# Side-chain edits in a minibinder for a DUF721 protein

The target, a bacterial DUF721 domain-containing protein: MQNTFQKQTDLNPVMEELAHSALGKIIQKARWLMTINRALQNILPAAFAPYCHVMNVDQSILIVGVSNAAIATRIKFISADLIRELHKQTEFVRIQTIHCKVCAKSVRY

The starting binder, 71 residues in four helices: SLSDKLQFLAYLAYTLFDPGRDPNEIAEELPEKMSPEEIERLADEFYEAYERGDEERLEELARRLEEILEQ

The predicted pose of the binder on its target:
Amino acid sequence: MQNTFQKQTDLNPVMEELAHSALGKIIQKARWLMTINRALQNILPAAFAPYCHVMNVDQSILIVGVSNAAIATRIKFISADLIRELHKQTEFVRIQTIHCKVCAKSVRY
Amino acid sequence: SLSDKLQFLAYLAYTLFDPGRDPNEIAEELPEKMSPEEIERLADEFYEAYERGDEERLEELARRLEEILEQ
């Protein structure tokens, strides 16, 4: 936990300006996508997890890259359960649907 | 971790430069062009510049990331 001085520096004009900048928003989105991907990896059945990765969030749609159409079908079948699990964290409550896109490769890092 | 830092850079590059690409493809390209130490350092520099609000540094780092991907 940051001390009072660091909380005060979080409110300085430079920090406030960056939070509104296009580059700052892009960095925030990149970090958010990483946290969603980590959360998805933790709630996916182990049989599916290596074949799936978060690609993007478009409004309320979570776009998941998957290795093949069979995996896409399985994800669609459990998508309501996945969304329910994601909604346990308030930062993910805006995600309402999951769309799958078949990609060349899904790799965990 | 190195894996987390690599994934951050891949999502960042995806968001900055090429939203039509798969972030995993970018994550596979970066280790071909950067050592593990360079990946960790670049990710750390992004985090540090972001935390201190240094927009000029962030723009410099973004250009560096773009140059790496164009190699």

The target site combines a helical surface, where hydrophobic L23, I26, I27, A30, L33 and M34 lead toward polar N37 and R38, with a strand spanning H53 to N56. All structures and binding changes here are computed predictions, not observations. Each mutant is made from, and compared with, the best design so far: the working design.

## D22→L and L58→V

Is the effect of D22→L with L58→V on affinity enhancing, neutral or detrimental?

Prediction: Strongly detrimental, so the starting design stays. In a binder loop, L22 touches target M55 but loses aspartate's hydrogen bond to H53. In helix 4, the shorter V58 keeps target L23 but loses I27. The pose shifts and other contacts disappear; either edit could be responsible.

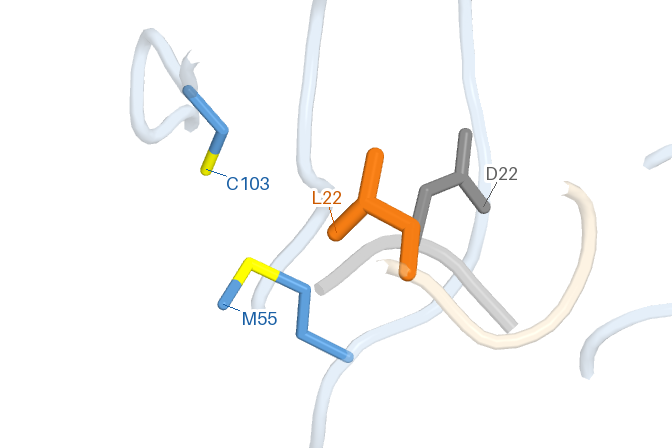
D22→L near target M55 and C103, old binder overlaid on the new pose (old side chain gray, new orange, target blue). Only one of the repeated predictions is pictured each time, with dashes for its possible hydrogen bonds; the text follows the consensus of the predictions, so the two can differ.

## Q7→E

How does Q7→E affect the thermodynamic favourability of binding?

Prediction: It goes up, and E7 is kept. This helix 1 residue still rests against target M34, now adding a hydrogen bond to N37 and a salt bridge with R38. A similarly sized, negative side chain probably suits that positive neighbourhood.

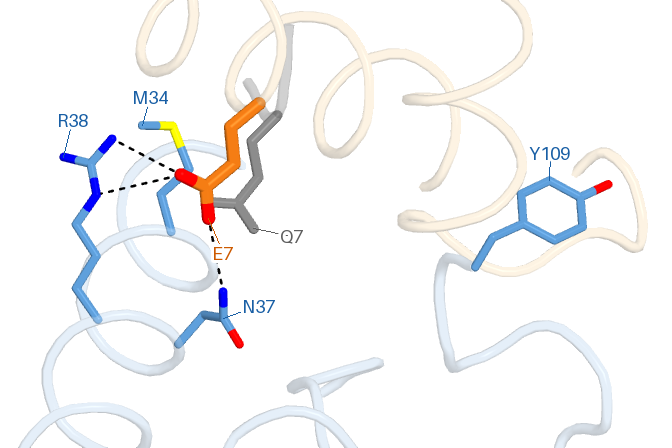
Q7→E with target M34, N37, R38 and Y109.

## Y11→G

True or false: would Y11→G impair target recognition?

Prediction: True, severely, so Y11 stays. From helix 1, tyrosine covers target A30, L33 and M34 and hydrogen-bonds to V54's backbone, bridging helix and strand. Glycine has no side chain for either job, and no reliable pose emerges.

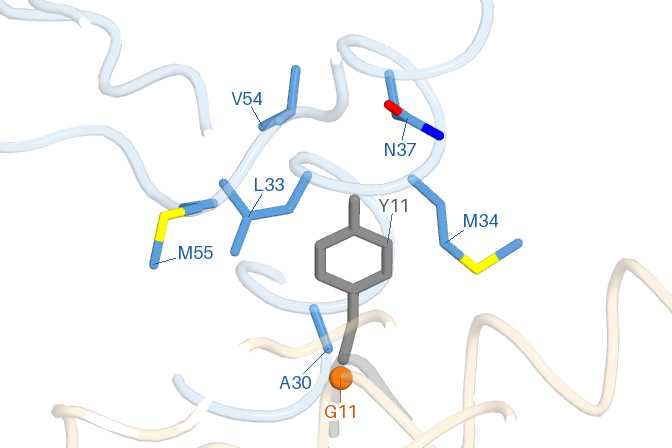
Y11→G overlaid on the earlier pose, with target A30, L33, M34 and V54.

## N24→W

In your view, is N24→W a gain or a loss for binding?

Prediction: Seemingly neither, and N24 stays. In helix 2, tryptophan preserves contact with target H53 but gives up a hydrogen bond to K105's backbone, which appears dispensable.

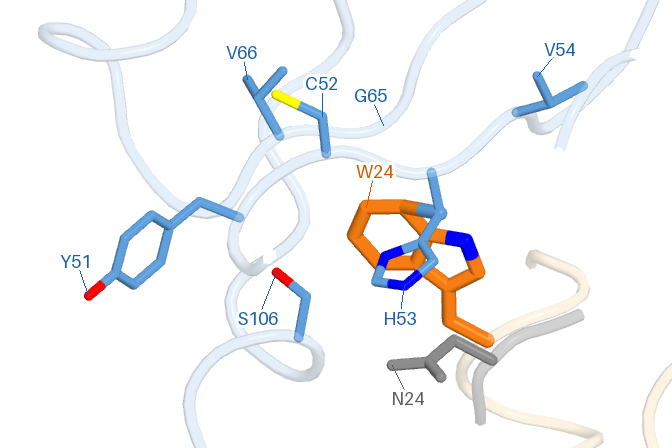
N24→W with target H53 and its neighbours.

## D22→S and D54→L

How would you classify the effect of D22→S with D54→L on affinity?

Prediction: Enhancing, and both join the working design. S22 only grazes target M55, which aspartate lay against, and binder position 54 has no lasting contact before or after. Both edits remove negative charge from loops, but the contacts do not explain the gain.

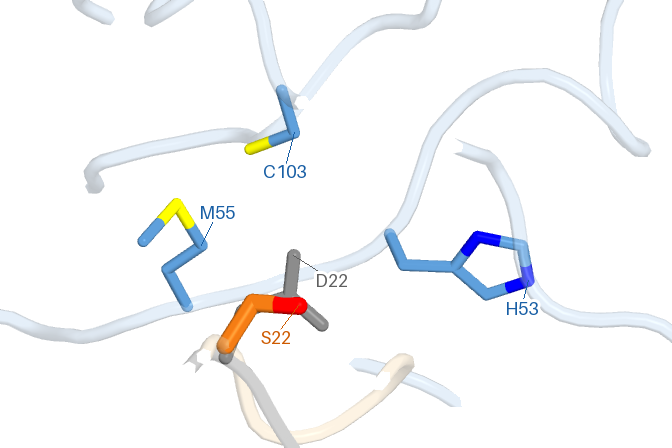
D22→S with target H53, M55 and C103.

## D4→W and Y14→L

Does binding become more or less favourable with D4→W and Y14→L?

Prediction: Much less, so neither helix 1 edit is kept. W4 trades a salt bridge with target R38 for a glancing touch on M34. Binder position 14 moves from target N56 to M55, while binder P23 loses M55. Lost charge pairing and disturbed strand packing may both contribute.

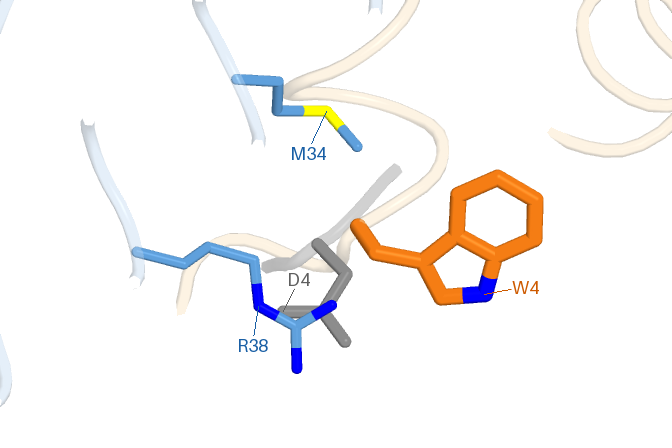
D4→W with target M34 and R38.

## L16→A and Y47→M

True or false: would L16→A with Y47→M impair recognition?

Prediction: False; recognition improves, and both are kept. In helix 1, A16 retains target I26 but releases L23. In helix 3, flexible M47 settles against target R31, which tyrosine only brushed. Either smaller side chain may fit better.

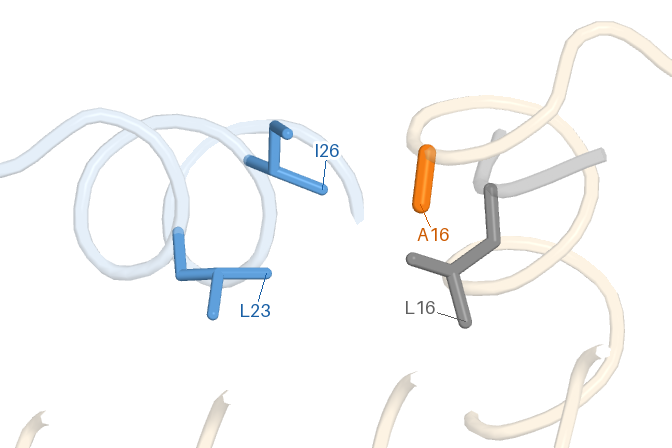
L16→A with target L23 and I26.

## E59→Q

Would you call E59→Q a gain or a loss for binding?

Prediction: Seemingly a wash, so E59 stays. Both side chains reach from helix 4 to target L23, a contact that should need no charge.

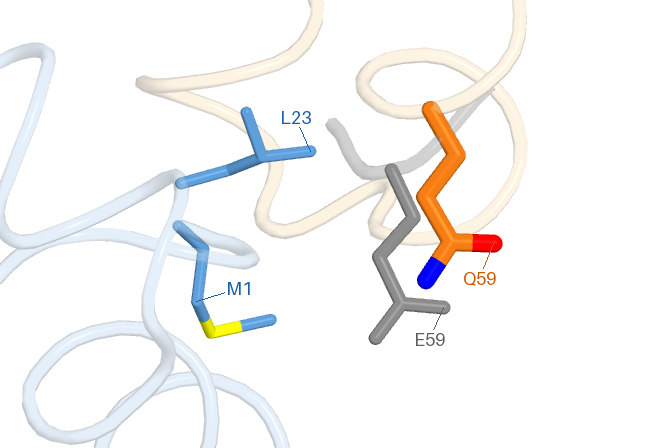
E59→Q with target M1 and L23.

## A16→V

Is A16→V enhancing, neutral or detrimental for affinity?

Prediction: Strongly detrimental, so A16 stays. Valine still touches target I26, but binder T15 slips from I26 to A30, and binder Y50 loses its hydrogen bond to target Q28. Larger leucine is tolerated earlier, so the likely trouble is valine's branching next to the backbone, which is awkward in helices.

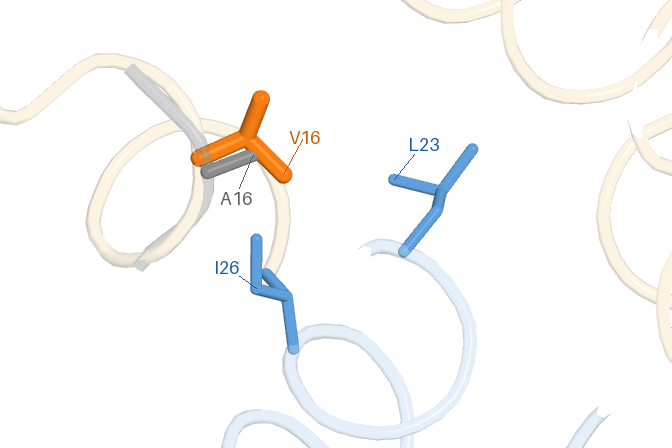
A16→V with target L23 and I26.

## F8→D and Y11→N

What happens to the favourability of binding with F8→D and Y11→N?

Prediction: It falls sharply, and both are discarded. Binder F8 covers target I27, R31 and M34, while Y11 spans the target's helix and strand. Their short polar replacements yield no dependable pose, probably because they cover hydrophobic surface poorly. The share due to F8 is not isolated.

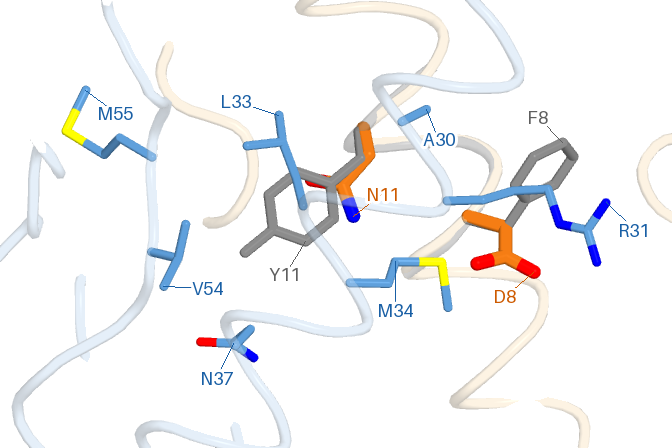
F8→D and Y11→N overlaid on the earlier pose, with target A30, R31, M34 and V54.

## T15→L

True or false: would T15→L impair recognition?

Prediction: False; recognition improves, and L15 is carried forward. From helix 1, threonine touches target I26 and K29; leucine also reaches A30 and L33. It probably fills this hydrophobic patch better, and it favours a helical backbone.

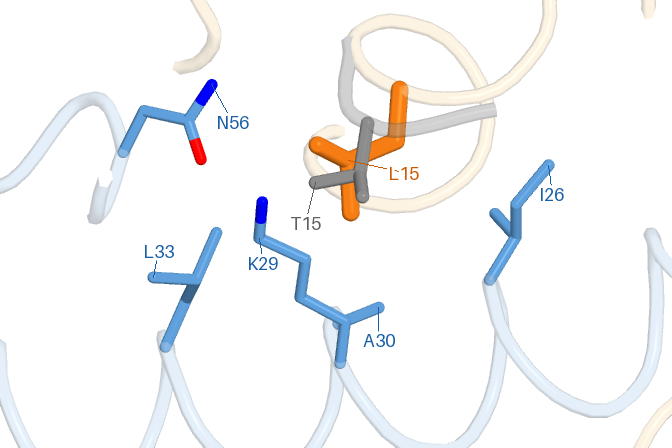
T15→L with target I26, K29, A30 and L33.

## N24→Y

Does binding gain or lose from N24→Y, in your view?

Prediction: Apparently neither, so N24 stays. Tyrosine still lies against target H53 and adds S106 and Y109, but loses the hydrogen bond to H53. These changes may cancel or simply matter little.

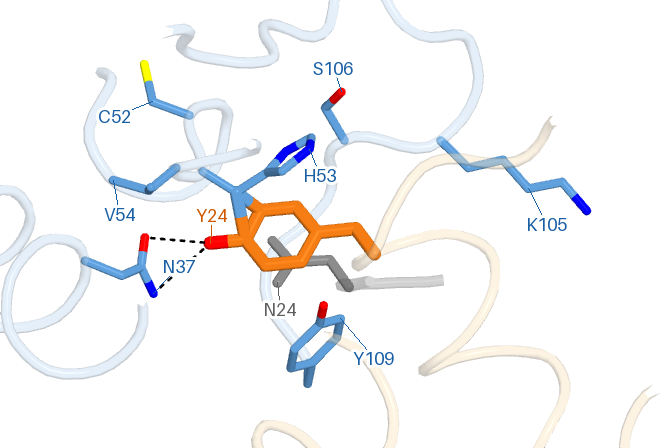
N24→Y with target H53, S106 and Y109.

## E7→M and E25→L

Is E7→M with E25→L enhancing, neutral or detrimental for affinity?

Prediction: Detrimental, and neither is kept. M7 only skims target M34 and N37, losing the N37 hydrogen bond and R38 salt bridge. Position 25 in helix 2 has no stable target contact either way, making E7→M the likelier, though unproven, cause.

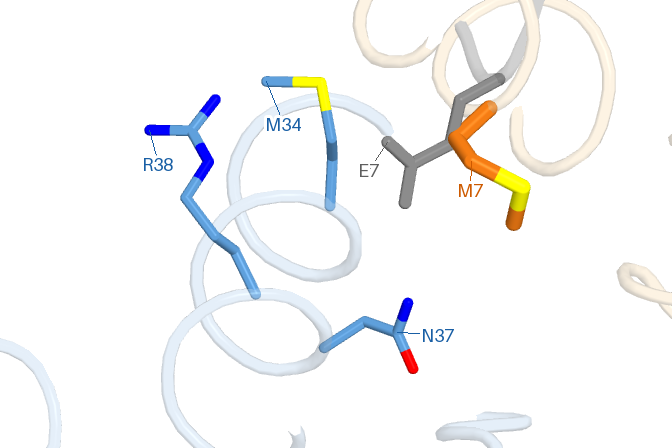
E7→M with target M34, N37 and R38.

## E28→Y and R52→Q

How do E28→Y and R52→Q affect the favourability of binding?

Prediction: It is essentially unaffected, and the working design stands. In helix 2, Y28 exchanges target Y109 for S106, V107 and R108, hydrogen-bonding to V107's backbone. In helix 3, Q52 gains a faint touch on target V14. Contacts with the target's tail may be worth little.

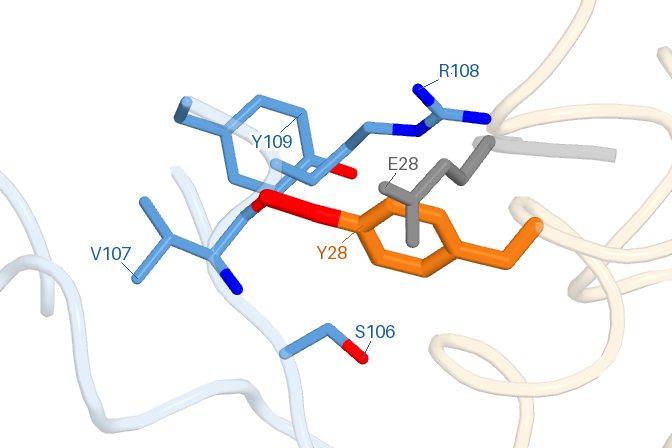
E28→Y with target S106, V107, R108 and Y109.

## N24→A and E51→R

True or false: would N24→A with E51→R impair recognition?

Prediction: False; recognition holds about steady, and neither is adopted. A24 touches target H53 without the hydrogen bond, while helix 3 position 51 remains unengaged. New contacts from binder S22 and E25 to target C103 and A104 may compensate.

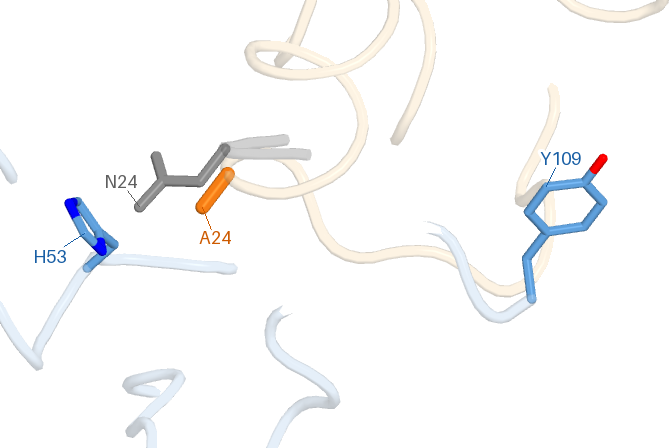
N24→A with target H53 and Y109.

## D4→A and Y11→G

Would you judge D4→A with Y11→G a gain or a loss?

Prediction: Seemingly a large loss of binding, so both are dropped. A4 cannot form the salt bridge to target R38, and binder E7 loses its own. G11 merely grazes target A30, surrendering tyrosine's packing and hydrogen bond. Given its effect alone, Y11→G could account for this.

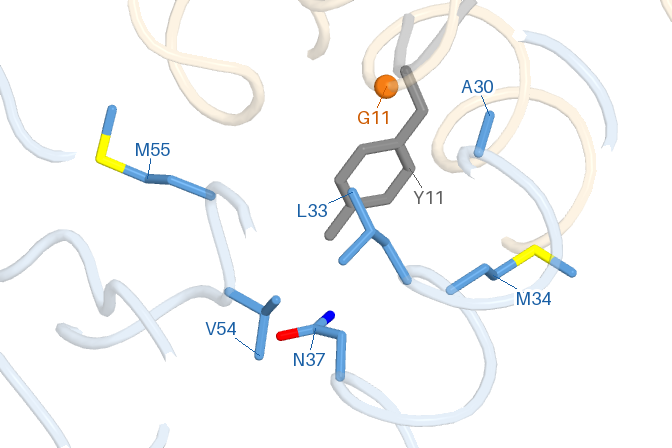
Y11→G with target A30, L33, M34 and V54.

## N24→A

How would you classify the effect of N24→A alone on affinity?

Prediction: Neutral, so N24 stays. Alanine again keeps contact with target H53 without hydrogen-bonding. Binder E7's salt bridge to target R38 also disappears, suggesting that this bridge is not the whole of glutamate's value.

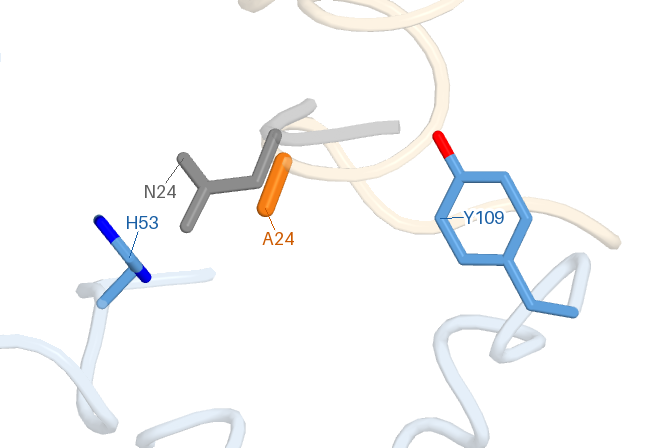
N24→A beside target H53 and Y109.

## L15→I and L58→K

Which way does the favourability of binding move with L15→I and L58→K?

Prediction: Down, and neither is kept. I15 retains target I26, K29, A30 and L33, and K58 retains L23 and I27, so the contacts offer no explanation. Isoleucine's branching may strain helix 1, or lysine's charge may sit poorly against hydrophobic partners.

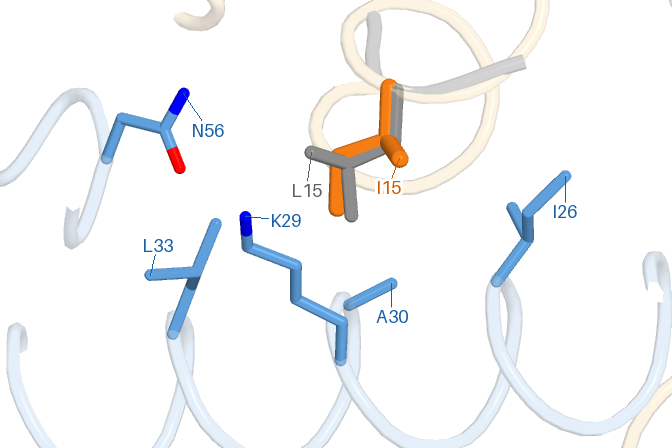
L15→I with target I26, K29, A30 and L33.

## The final design

The best design carries Q7→E, T15→L, L16→A, D22→S, Y47→M and D54→L. It is predicted to bind far better than the start, with a confidently modelled interface.

Its sequence: SLSDKLEFLAYLAYLAFDPGRSPNEIAEELPEKMSPEEIERLADEFMEAYERGLEERLEELARRLEEILEQ

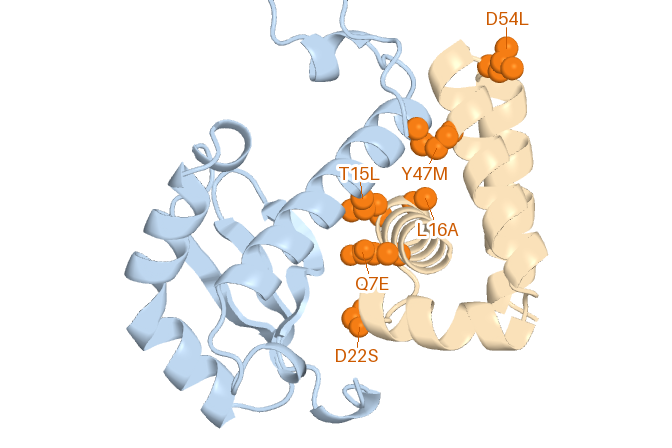
The final complex, target pale blue and binder pale orange, with side chains changed from the start as orange spheres.

## What this target wants

The predictions favour an interface carried by binder helix 1. Y11 links the target's hydrophobic helix to V54's backbone, flanked by aromatic F8 and a leucine at 15, with alanine fitting at 16. Acidic side chains suit the target's N37 and R38 end, clearly at binder position 7 and less certainly at 4. Binder Y14 on target M55 and N56, M47 on R31, and L58 on L23 and I27 appear supportive, though they are tested only in paired edits.

The predictions disfavour stripping away Y11 or placing valine at 16, and more tentatively isoleucine at 15 or a shorter or charged residue at 58. Binder position 24 tolerates small and large side chains, and extra contacts with the target's tail bring no predicted gain.